The starting design is a 63-residue helical minibinder that lays its first helix across its target, a YdhG-like domain-containing protein.

Target: MAKSDNKTKPTLVSPAEFVAAVEHPTRRADGEKLLDWFEEVTGYTPRMWGPSLVGYGRYHYKYDSGREGDMLITGFSPRKANLVLYIMPGYRDMSDKLARLGKHKVGKSCLYINKLADIDMEVLREIVEDGFSYMKENYDTWPE

Starting binder: GPMTPDEFIARILVFDLREDGASEESLQKVLDAAGDPSKMRAAAREAGMPEETLDAYMSLIER

Modelled complex:
């Protein structure tokens, strides 16, 4: 099926193809590292969620209204200005680890990193493992 | 507890819109709509999000 050349957002079939198409060379190289890194940390293969989110794992949610669905557990998006990492429990209770992480900004479930060279990847692993484990312990989850 | 999926998607919409130069006022309307997908869609459309992109993100929470 032919895809529209709509805007700057790729219509992607695989996470590897999405990351390879990232224009900024630093974000592209770091995205390629994150693809393998998240797979190693989570044990799951990545999939695309919407046009720009590379996600690992799937959890089921249900609102009090009865509306329900599935969402990624953790993942990342290489953006124009930075890399954004997502951990569904958020980063509120991780202040000690964030203080050791290196250069970053944080907002709720989003961790903003300019480049991987600015951060300690072992600290990032602790952060991602904590959030990933929380989701697996508290929700119905699947690898994909 | 974790960020709700509606809140998560609202923040993704805002991030895309901000990269494209949308006003802070319009971004705040998207955030204020979190929890109501039809209001989220309307606010993001008004802020200038293309329909194909909007459909792709909103399908994640509008099963």
């Amino acid at each position: 099926m032919a895809k529209s050349d709509n805007k700057t957002k790729p219509t992607l079939v695989s996470p590897a193809e999405f990351v390879a198409a990232v224009e900024h060379p630093t974000r592209r190289a770091d995205g390629e590292k994150l693809l393998d890194w998240f797979e190693e940390v989570t044990g799951y293969t990545p999939r695309m969620w919407g046009p720009s989110l590379v996600g690992y794992g799937r959890y089921h949610y249900k609102y009090d209204s009865g509306r329900e669905g599935d969402m990624l557990i953790t993942g990342f998006s290489p953006r124009k200005a930075n890399l954004v990492l997502y951990i569904m429990p958020g980063y509120r209770d991780m202040s000690d680890k964030l203080a050791r992480l290196g250069k970053h900004k944080v907002g709720k479930s989003c961790l903003y990193i300019n480049k991987l060279a600015d951060i300690d990847m072992e600290v990032l692993r602790e952060i991602v493992e904590d959030g990933f484990s929380y989701m697996k312990e508290n929700y119905d989850t699947w690898p994909e | 507890g974790p960020m709700t999926p509606d809140e998560f998607i609202a923040r993704i919409l805002v991030f895309d819109l901000r990269e494209d130069g949308a006003s802070e006022e319009s971004l705040q309307k998207v955030l204020d709509a979190a929890g109501d997908p039809s209001k989220m869609r309307a606010a993001a459309r008004e802020a200038g999000m293309p329909e194909e992109t909007l459909d792709a993100y909103m399908s994640l929470i509008e099963r």

Along that helix, Pro5, Phe8, Ile9 and Ile12 cover a largely hydrophobic target surface that includes Leu53, Met71, Tyr86 and Met88. Acidic binder residues on either side pair with the target's Arg67, Arg79 and Lys108, while the fourth helix rests against target Trp49 and Pro51. All structures and outcomes here are computed predictions, and none comes from an experiment.

## Round 1: F15L

The binder's Phe15, on the first helix, lies against target Arg79, Val84 and Tyr112. Leucine is predicted to improve binding and is carried forward. It only grazes those residues and target Tyr86, so added contact does not explain the gain. The ring may have been too bulky here.

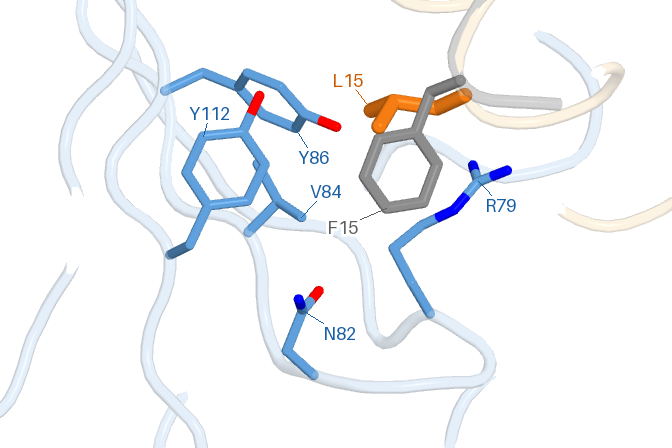
F15L near target Arg79, Val84 and Tyr112, with the old side chain gray, the new one orange and target residues blue. Here and below, any dashes link polar atoms that lie close in one sampled model; the text follows the consensus of the predictions, so the two can differ.

## Round 2: I12L

Midway along the same helix, Ile12 touches target Leu53 and Tyr86. Swapping it for leucine is predicted to impair binding, so isoleucine stays. Leucine keeps both partners, but binder Arg11 leaves target Lys108, and binder Glu19 loses a hydrogen bond. The different branching may shift how the helix sits.

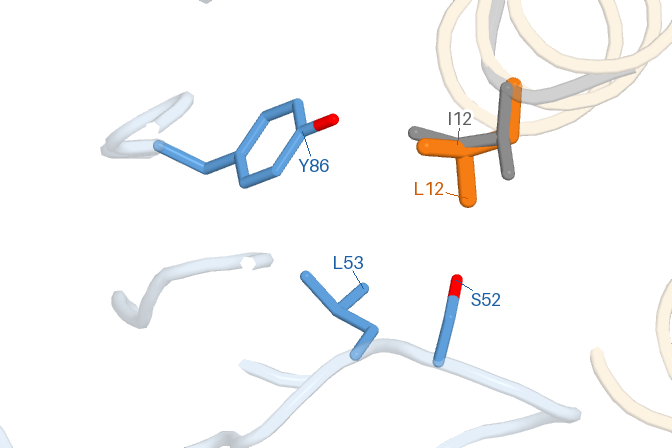
I12L beside target Ser52, Leu53 and Tyr86.

## Round 3: E19K

Binder Glu19 forms a salt bridge with target Arg79 and a hydrogen bond to the backbone of target Lys80. Reversing its charge is predicted to impair binding, and the replacement is dropped. Lysine finds no lasting contact, probably because these two basic neighbors repel it.

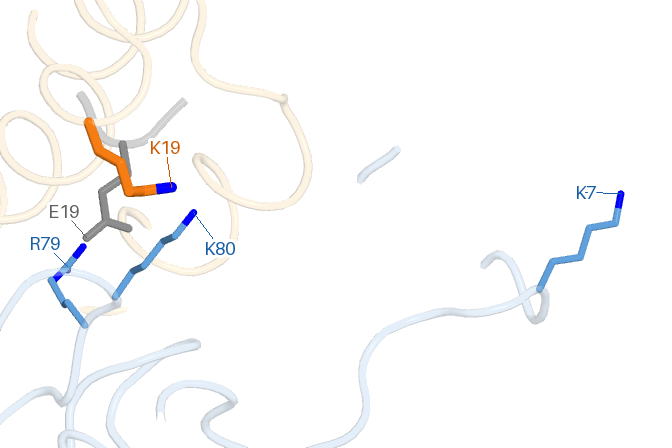
E19K with target Lys7, Arg79 and Lys80.

## Round 4: E52N

On the binder's fourth helix, Glu52 rests against target Thr8. Asparagine leaves predicted binding about the same and is not kept. The shorter side chain hardly reaches Thr8, suggesting that this contact contributes little.

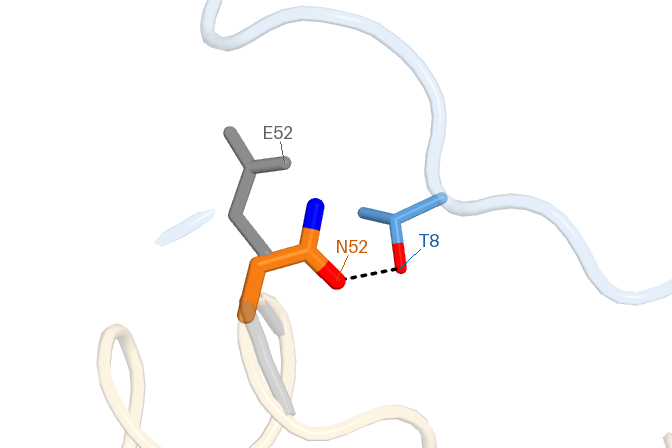
E52N next to target Thr8.

## Round 5: D16M

The binder's Asp16 makes another salt bridge to target Arg79. With methionine, predicted binding is essentially unchanged, and aspartate remains. Methionine only brushes the arginine, while binder Leu15 settles against it, perhaps offsetting the lost charge pair.

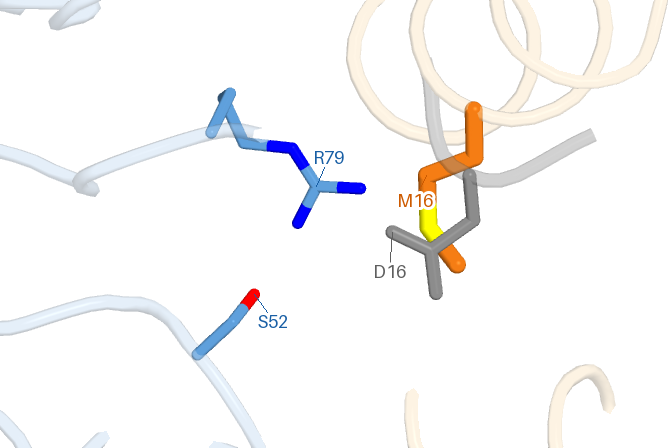
D16M near target Ser52 and Arg79.

## Round 6: P2S+F8V

Pro2, in the binder's opening loop, touches target Pro89, Tyr134, Met135 and Tyr139. Binder Phe8 spans target Leu53, Met71, Leu72, Tyr86 and Met88. Shrinking both is predicted to make little difference to binding, and neither replacement is kept.

Ser2 skims the target, and Val8 contacts only Tyr86. Binder Ile12 and Leu15 both gain contact with target Arg79, which might compensate, but the contacts do not readily explain such tolerance.

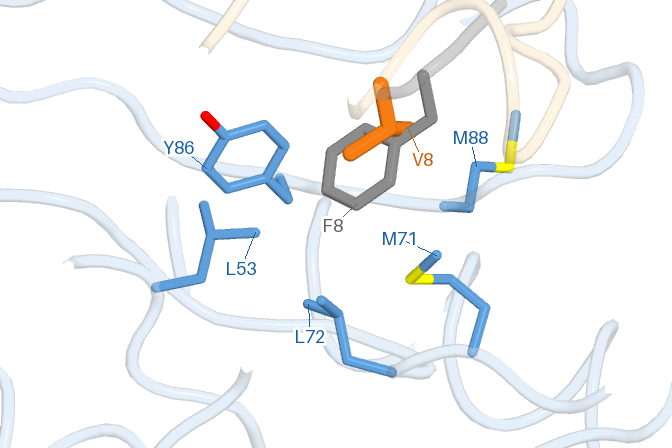
F8V among target Leu53, Met71, Tyr86 and Met88.

## Round 7: E19D

This replacement shortens binder Glu19, the partner of target Arg79 and Lys80, by one carbon. It is predicted to improve binding and joins F15L in the best design so far. Asp19 keeps the salt bridge and still touches Lys80, though without the hydrogen bond, and binder Leu15 now meets Arg79. A shorter acid may pair with the arginine at less cost in flexibility.

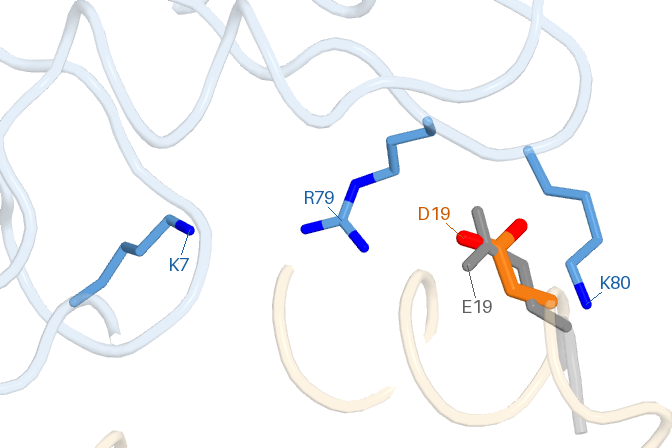
E19D beside target Arg79 and Lys80.

## Round 8: M3Y

Binder Met3 lies against target Lys108 and Ser109 and shares a backbone hydrogen bond with target Met88. Tyrosine has no clear effect on predicted binding and is set aside. It touches target Gly90 and Lys108 and loses the Met88 bond, possibly balanced by a new one from binder Gly1 to target Arg92.

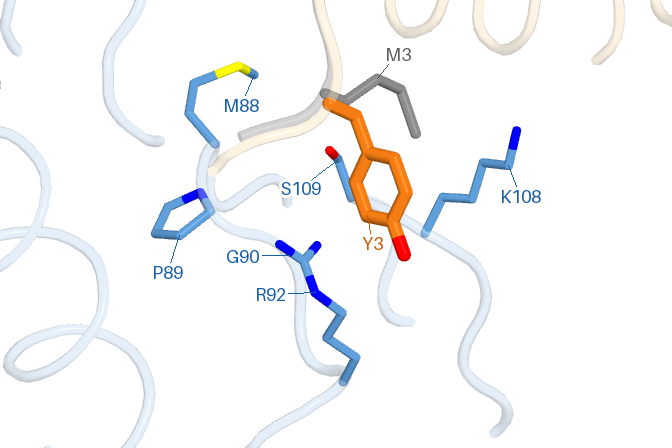
M3Y with target Met88, Gly90, Arg92 and Lys108.

## Round 9: D19L+L60K

The binder's Asp19 pairs with target Arg79, and its Leu60, on the fourth helix, leans on target Trp49. Together these replacements are predicted to impair binding severely, and both are discarded. The binder cannot be placed reliably, so there are no new contacts to interpret. Removing a salt bridge and charging a hydrophobic contact could each hurt, but their effects cannot be separated.

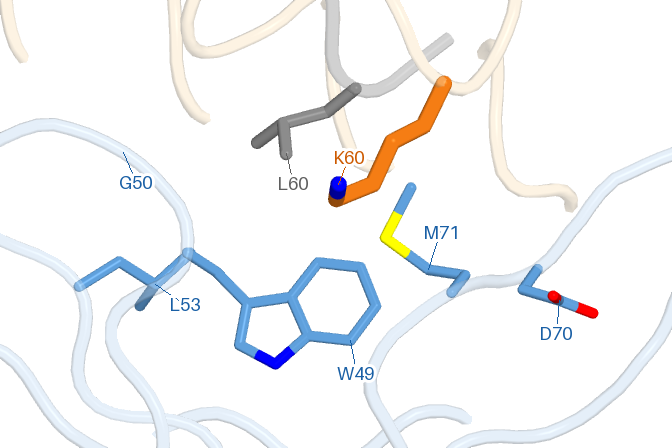
L60K with target Trp49, Leu53 and Asp70.

## Round 10: I61Y

Binder Ile61 hydrogen-bonds through its backbone to target Arg67. Tyrosine is predicted to impair binding sharply, so isoleucine is retained. The new ring makes only glancing contact with the target's Tyr61 and Arg67, and the hydrogen bond disappears. Binder Pro5 and Ile12 also lose target Met71 and Tyr86, respectively, suggesting that the extra bulk disturbs the first helix too.

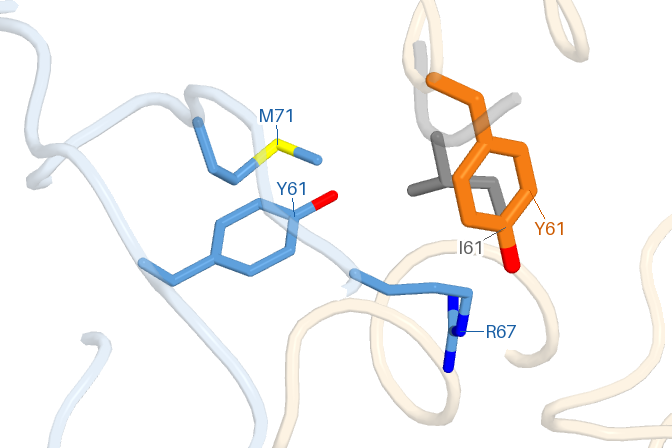
The binder's I61Y near target Tyr61, Arg67 and Met71.

## Round 11: P2M+F8L

In the best design so far, Pro2 touches target Met88, Met135 and Tyr139, while Phe8 covers the central hydrophobic patch. This pair of replacements is predicted to improve binding, and both are carried forward.

Met2 keeps proline's partners and adds target Tyr59 and Pro89. Leu8 holds on to target Met71, Tyr86 and Met88. Binder Met3 also gains contact with target Tyr86 and Cys110, plus a backbone hydrogen bond to Ser109. The opening loop seems to fit more snugly, though neither replacement can take the credit alone.

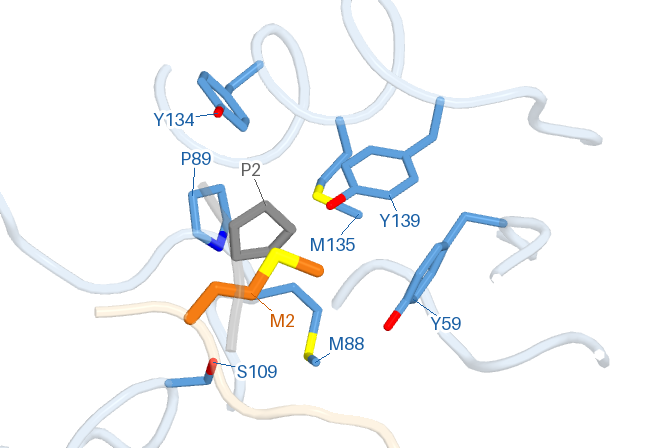
P2M among target Tyr59, Met88, Pro89, Met135 and Tyr139.

## Round 12: L60F

Binder Leu60 sits against target Trp49. Phenylalanine is predicted to bind about equally well, and leucine stays. The ring keeps that contact, and its backbone bonds to target Tyr61, but binder Pro5 and Ala56 lose target Met71 and Pro51, respectively. The gains and losses may cancel.

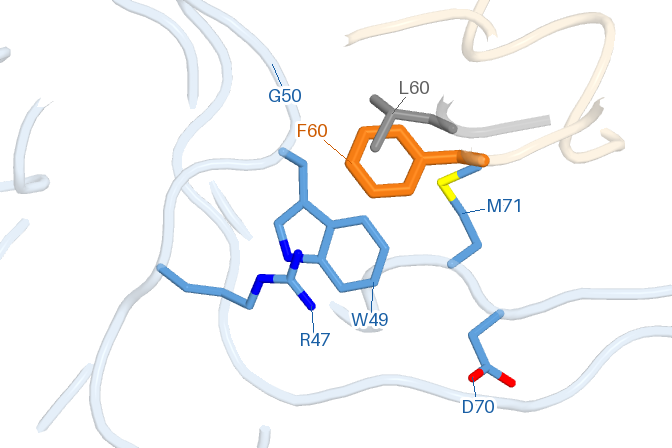
L60F beside target Trp49, Gly50 and Met71.

## Round 13: E52Q

The binder's Glu52 now touches target Lys9. Its uncharged counterpart, glutamine, leaves predicted binding much as it was and is not adopted. Gln52 has no stable target partner, which fits a position at the margin of the interface.

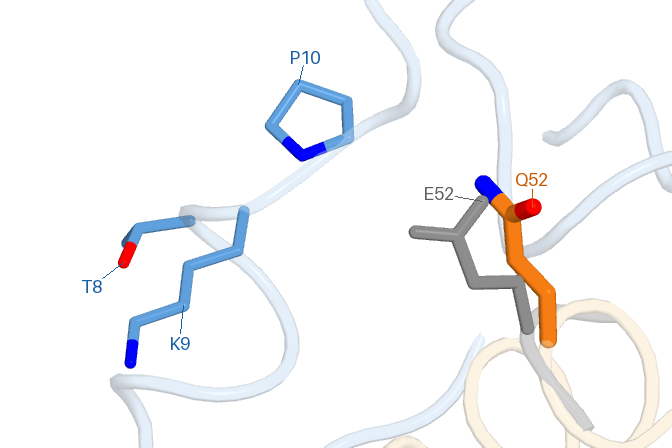
E52Q near target Thr8, Lys9 and Pro10.

## Round 14: D16Y

Binder Asp16 still forms its salt bridge with target Arg79. Tyrosine here is predicted to impair binding greatly and is rejected. It scarcely meets the arginine, and the backbones of binder Leu15 and Asp19 lose hydrogen bonds to target Arg79 and Lys80. Since methionine removed the same charge harmlessly in an earlier design, the bulky, rigid ring is the likelier cause.

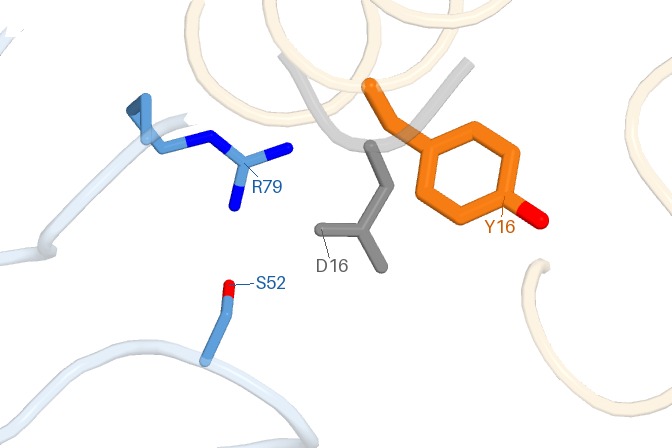
D16Y with target Ser52 and Arg79.

## Round 15: L8Y+I12G

One helical turn apart, binder Leu8 contacts target Met71, Tyr86 and Met88, and binder Ile12 contacts target Leu53. The double replacement is predicted to impair binding heavily, and neither part is kept. Tyr8 retains leucine's partners, whereas Gly12 loses hold of the target. Glycine probably leaves a gap and loosens the helix, although tyrosine's polar hydroxyl could also be responsible.

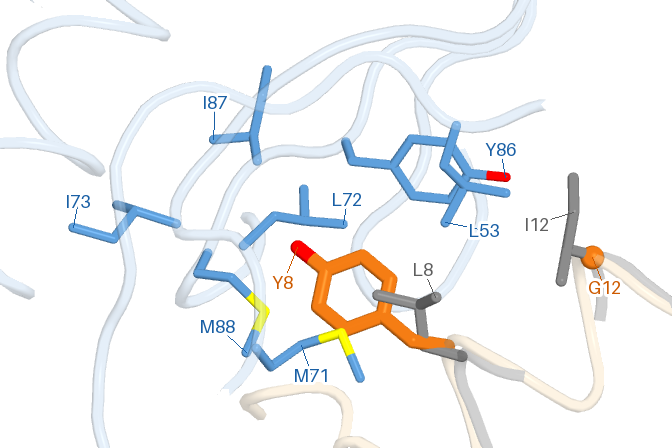
L8Y+I12G against target Leu53, Met71, Tyr86 and Met88.

## Round 16: M3Y

Since round 11, binder Met3 has nestled among target Tyr86, Lys108, Ser109 and Cys110. In this setting tyrosine is predicted to impair binding, so methionine remains. Tyr3 keeps three partners but loses Tyr86, and binder Leu8 and Arg11 let go of target Met71 and Tyr112. A replacement tolerated earlier may no longer fit once the loop sits closer.

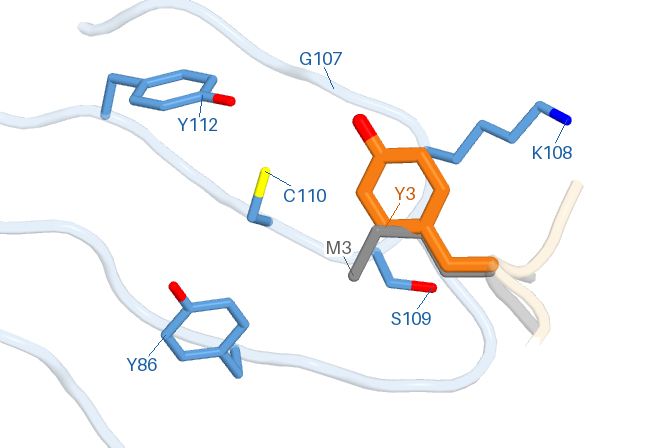
M3Y among target Tyr86, Lys108, Ser109 and Cys110.

## Round 17: E52M

Binder Glu52, beside target Lys9, becomes a hydrophobic methionine. Predicted binding holds steady, and glutamate is retained. Methionine makes no persistent contact, again suggesting that the interface depends little on this side chain.

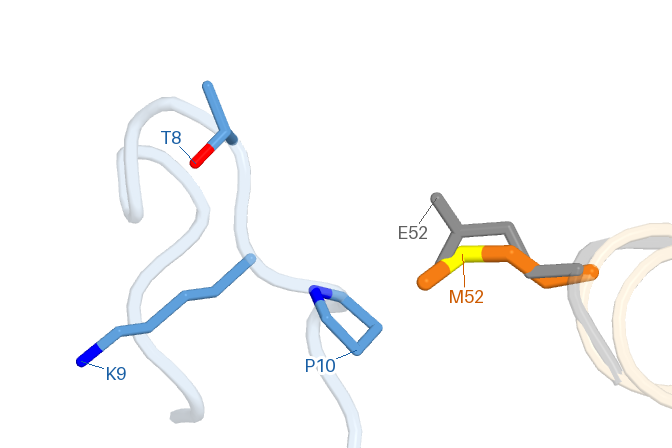
E52M near target Thr8, Lys9 and Pro10.

## Round 18: E7N+I12L

The binder's Glu7 forms a salt bridge with target Lys108, and its Ile12 rests on target Leu53. Replacing both is predicted to impair binding strongly, and the pair is dropped. Asn7 has no lasting partner, while Leu12 touches target Leu53 and Tyr86. I12L was already unfavorable alone in an earlier design, and the lost salt bridge plausibly adds to the cost.

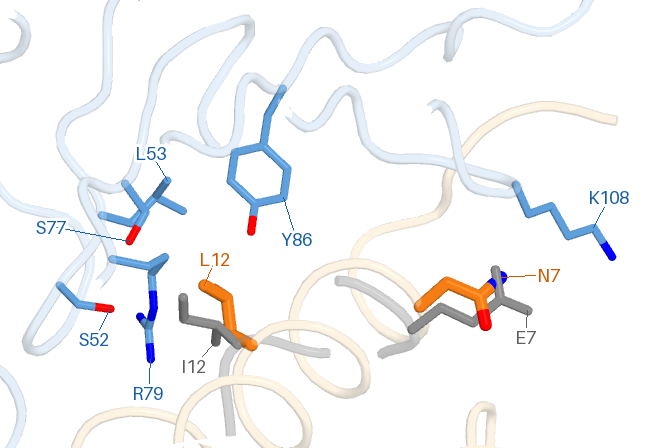
E7N+I12L with target Leu53, Tyr86 and Lys108.

## Round 19: D19E

Binder Asp19, which engages target Arg79 and Lys80, returns to glutamate. No real change in binding is predicted, so aspartate stays. Glu19 keeps the salt bridge and hydrogen-bonds to the Lys80 backbone. Aspartate's earlier advantage therefore seems to depend on the surrounding design, with negative charge the more consistent preference.

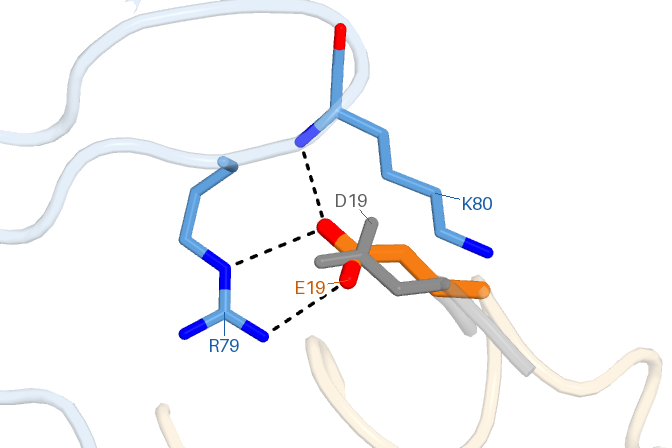
D19E beside target Arg79 and Lys80.

## The final design and what the target wants

The best design overall comes from round 11 and carries P2M+F8L+F15L+E19D. It is predicted to bind far better than the start, with a confidently modelled interface.

Final binder: GMMTPDELIARILVLDLRDDGASEESLQKVLDAAGDPSKMRAAAREAGMPEETLDAYMSLIER

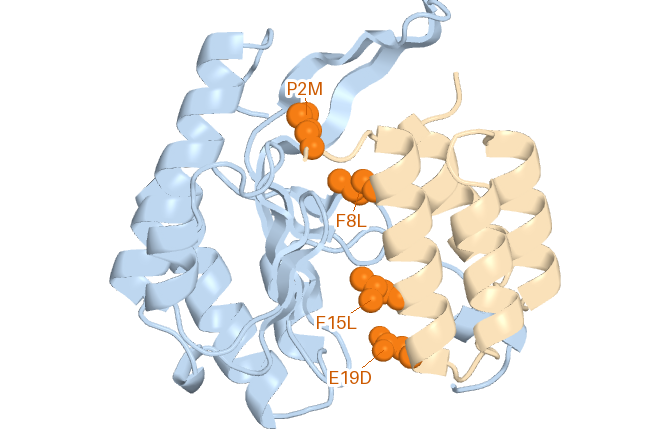
The final complex, with the target pale blue, the binder pale orange and the side chains that differ from the start as orange spheres.

The predictions favor aliphatic side chains along the binder's first helix: leucine at 8 against target Met71, Tyr86 and Met88, isoleucine at 12 against Leu53, and leucine at 15 against Arg79 and Val84. In the opening loop they favor flexible methionines at 2 and 3, though Met2 and Leu8 are supported only as a pair.

Around this core, the modelled binder meets the target's basic residues with acids. Either acid at 19 suits target Arg79, and Glu7 appears useful opposite target Lys108. Binder Asp6 pairs with target Arg67 but is untested. On the fourth helix, the predictions favor keeping Ile61 and accept leucine or phenylalanine at 60, while position 52 tolerates every replacement tried.

They argue against lysine at binder position 19, leucine at 12, and tyrosine at 16, at 61 or in the closely fitted loop at 3. Glycine at 12, asparagine at 7, leucine at 19 and lysine at 60 also look risky, although each is seen only alongside another replacement.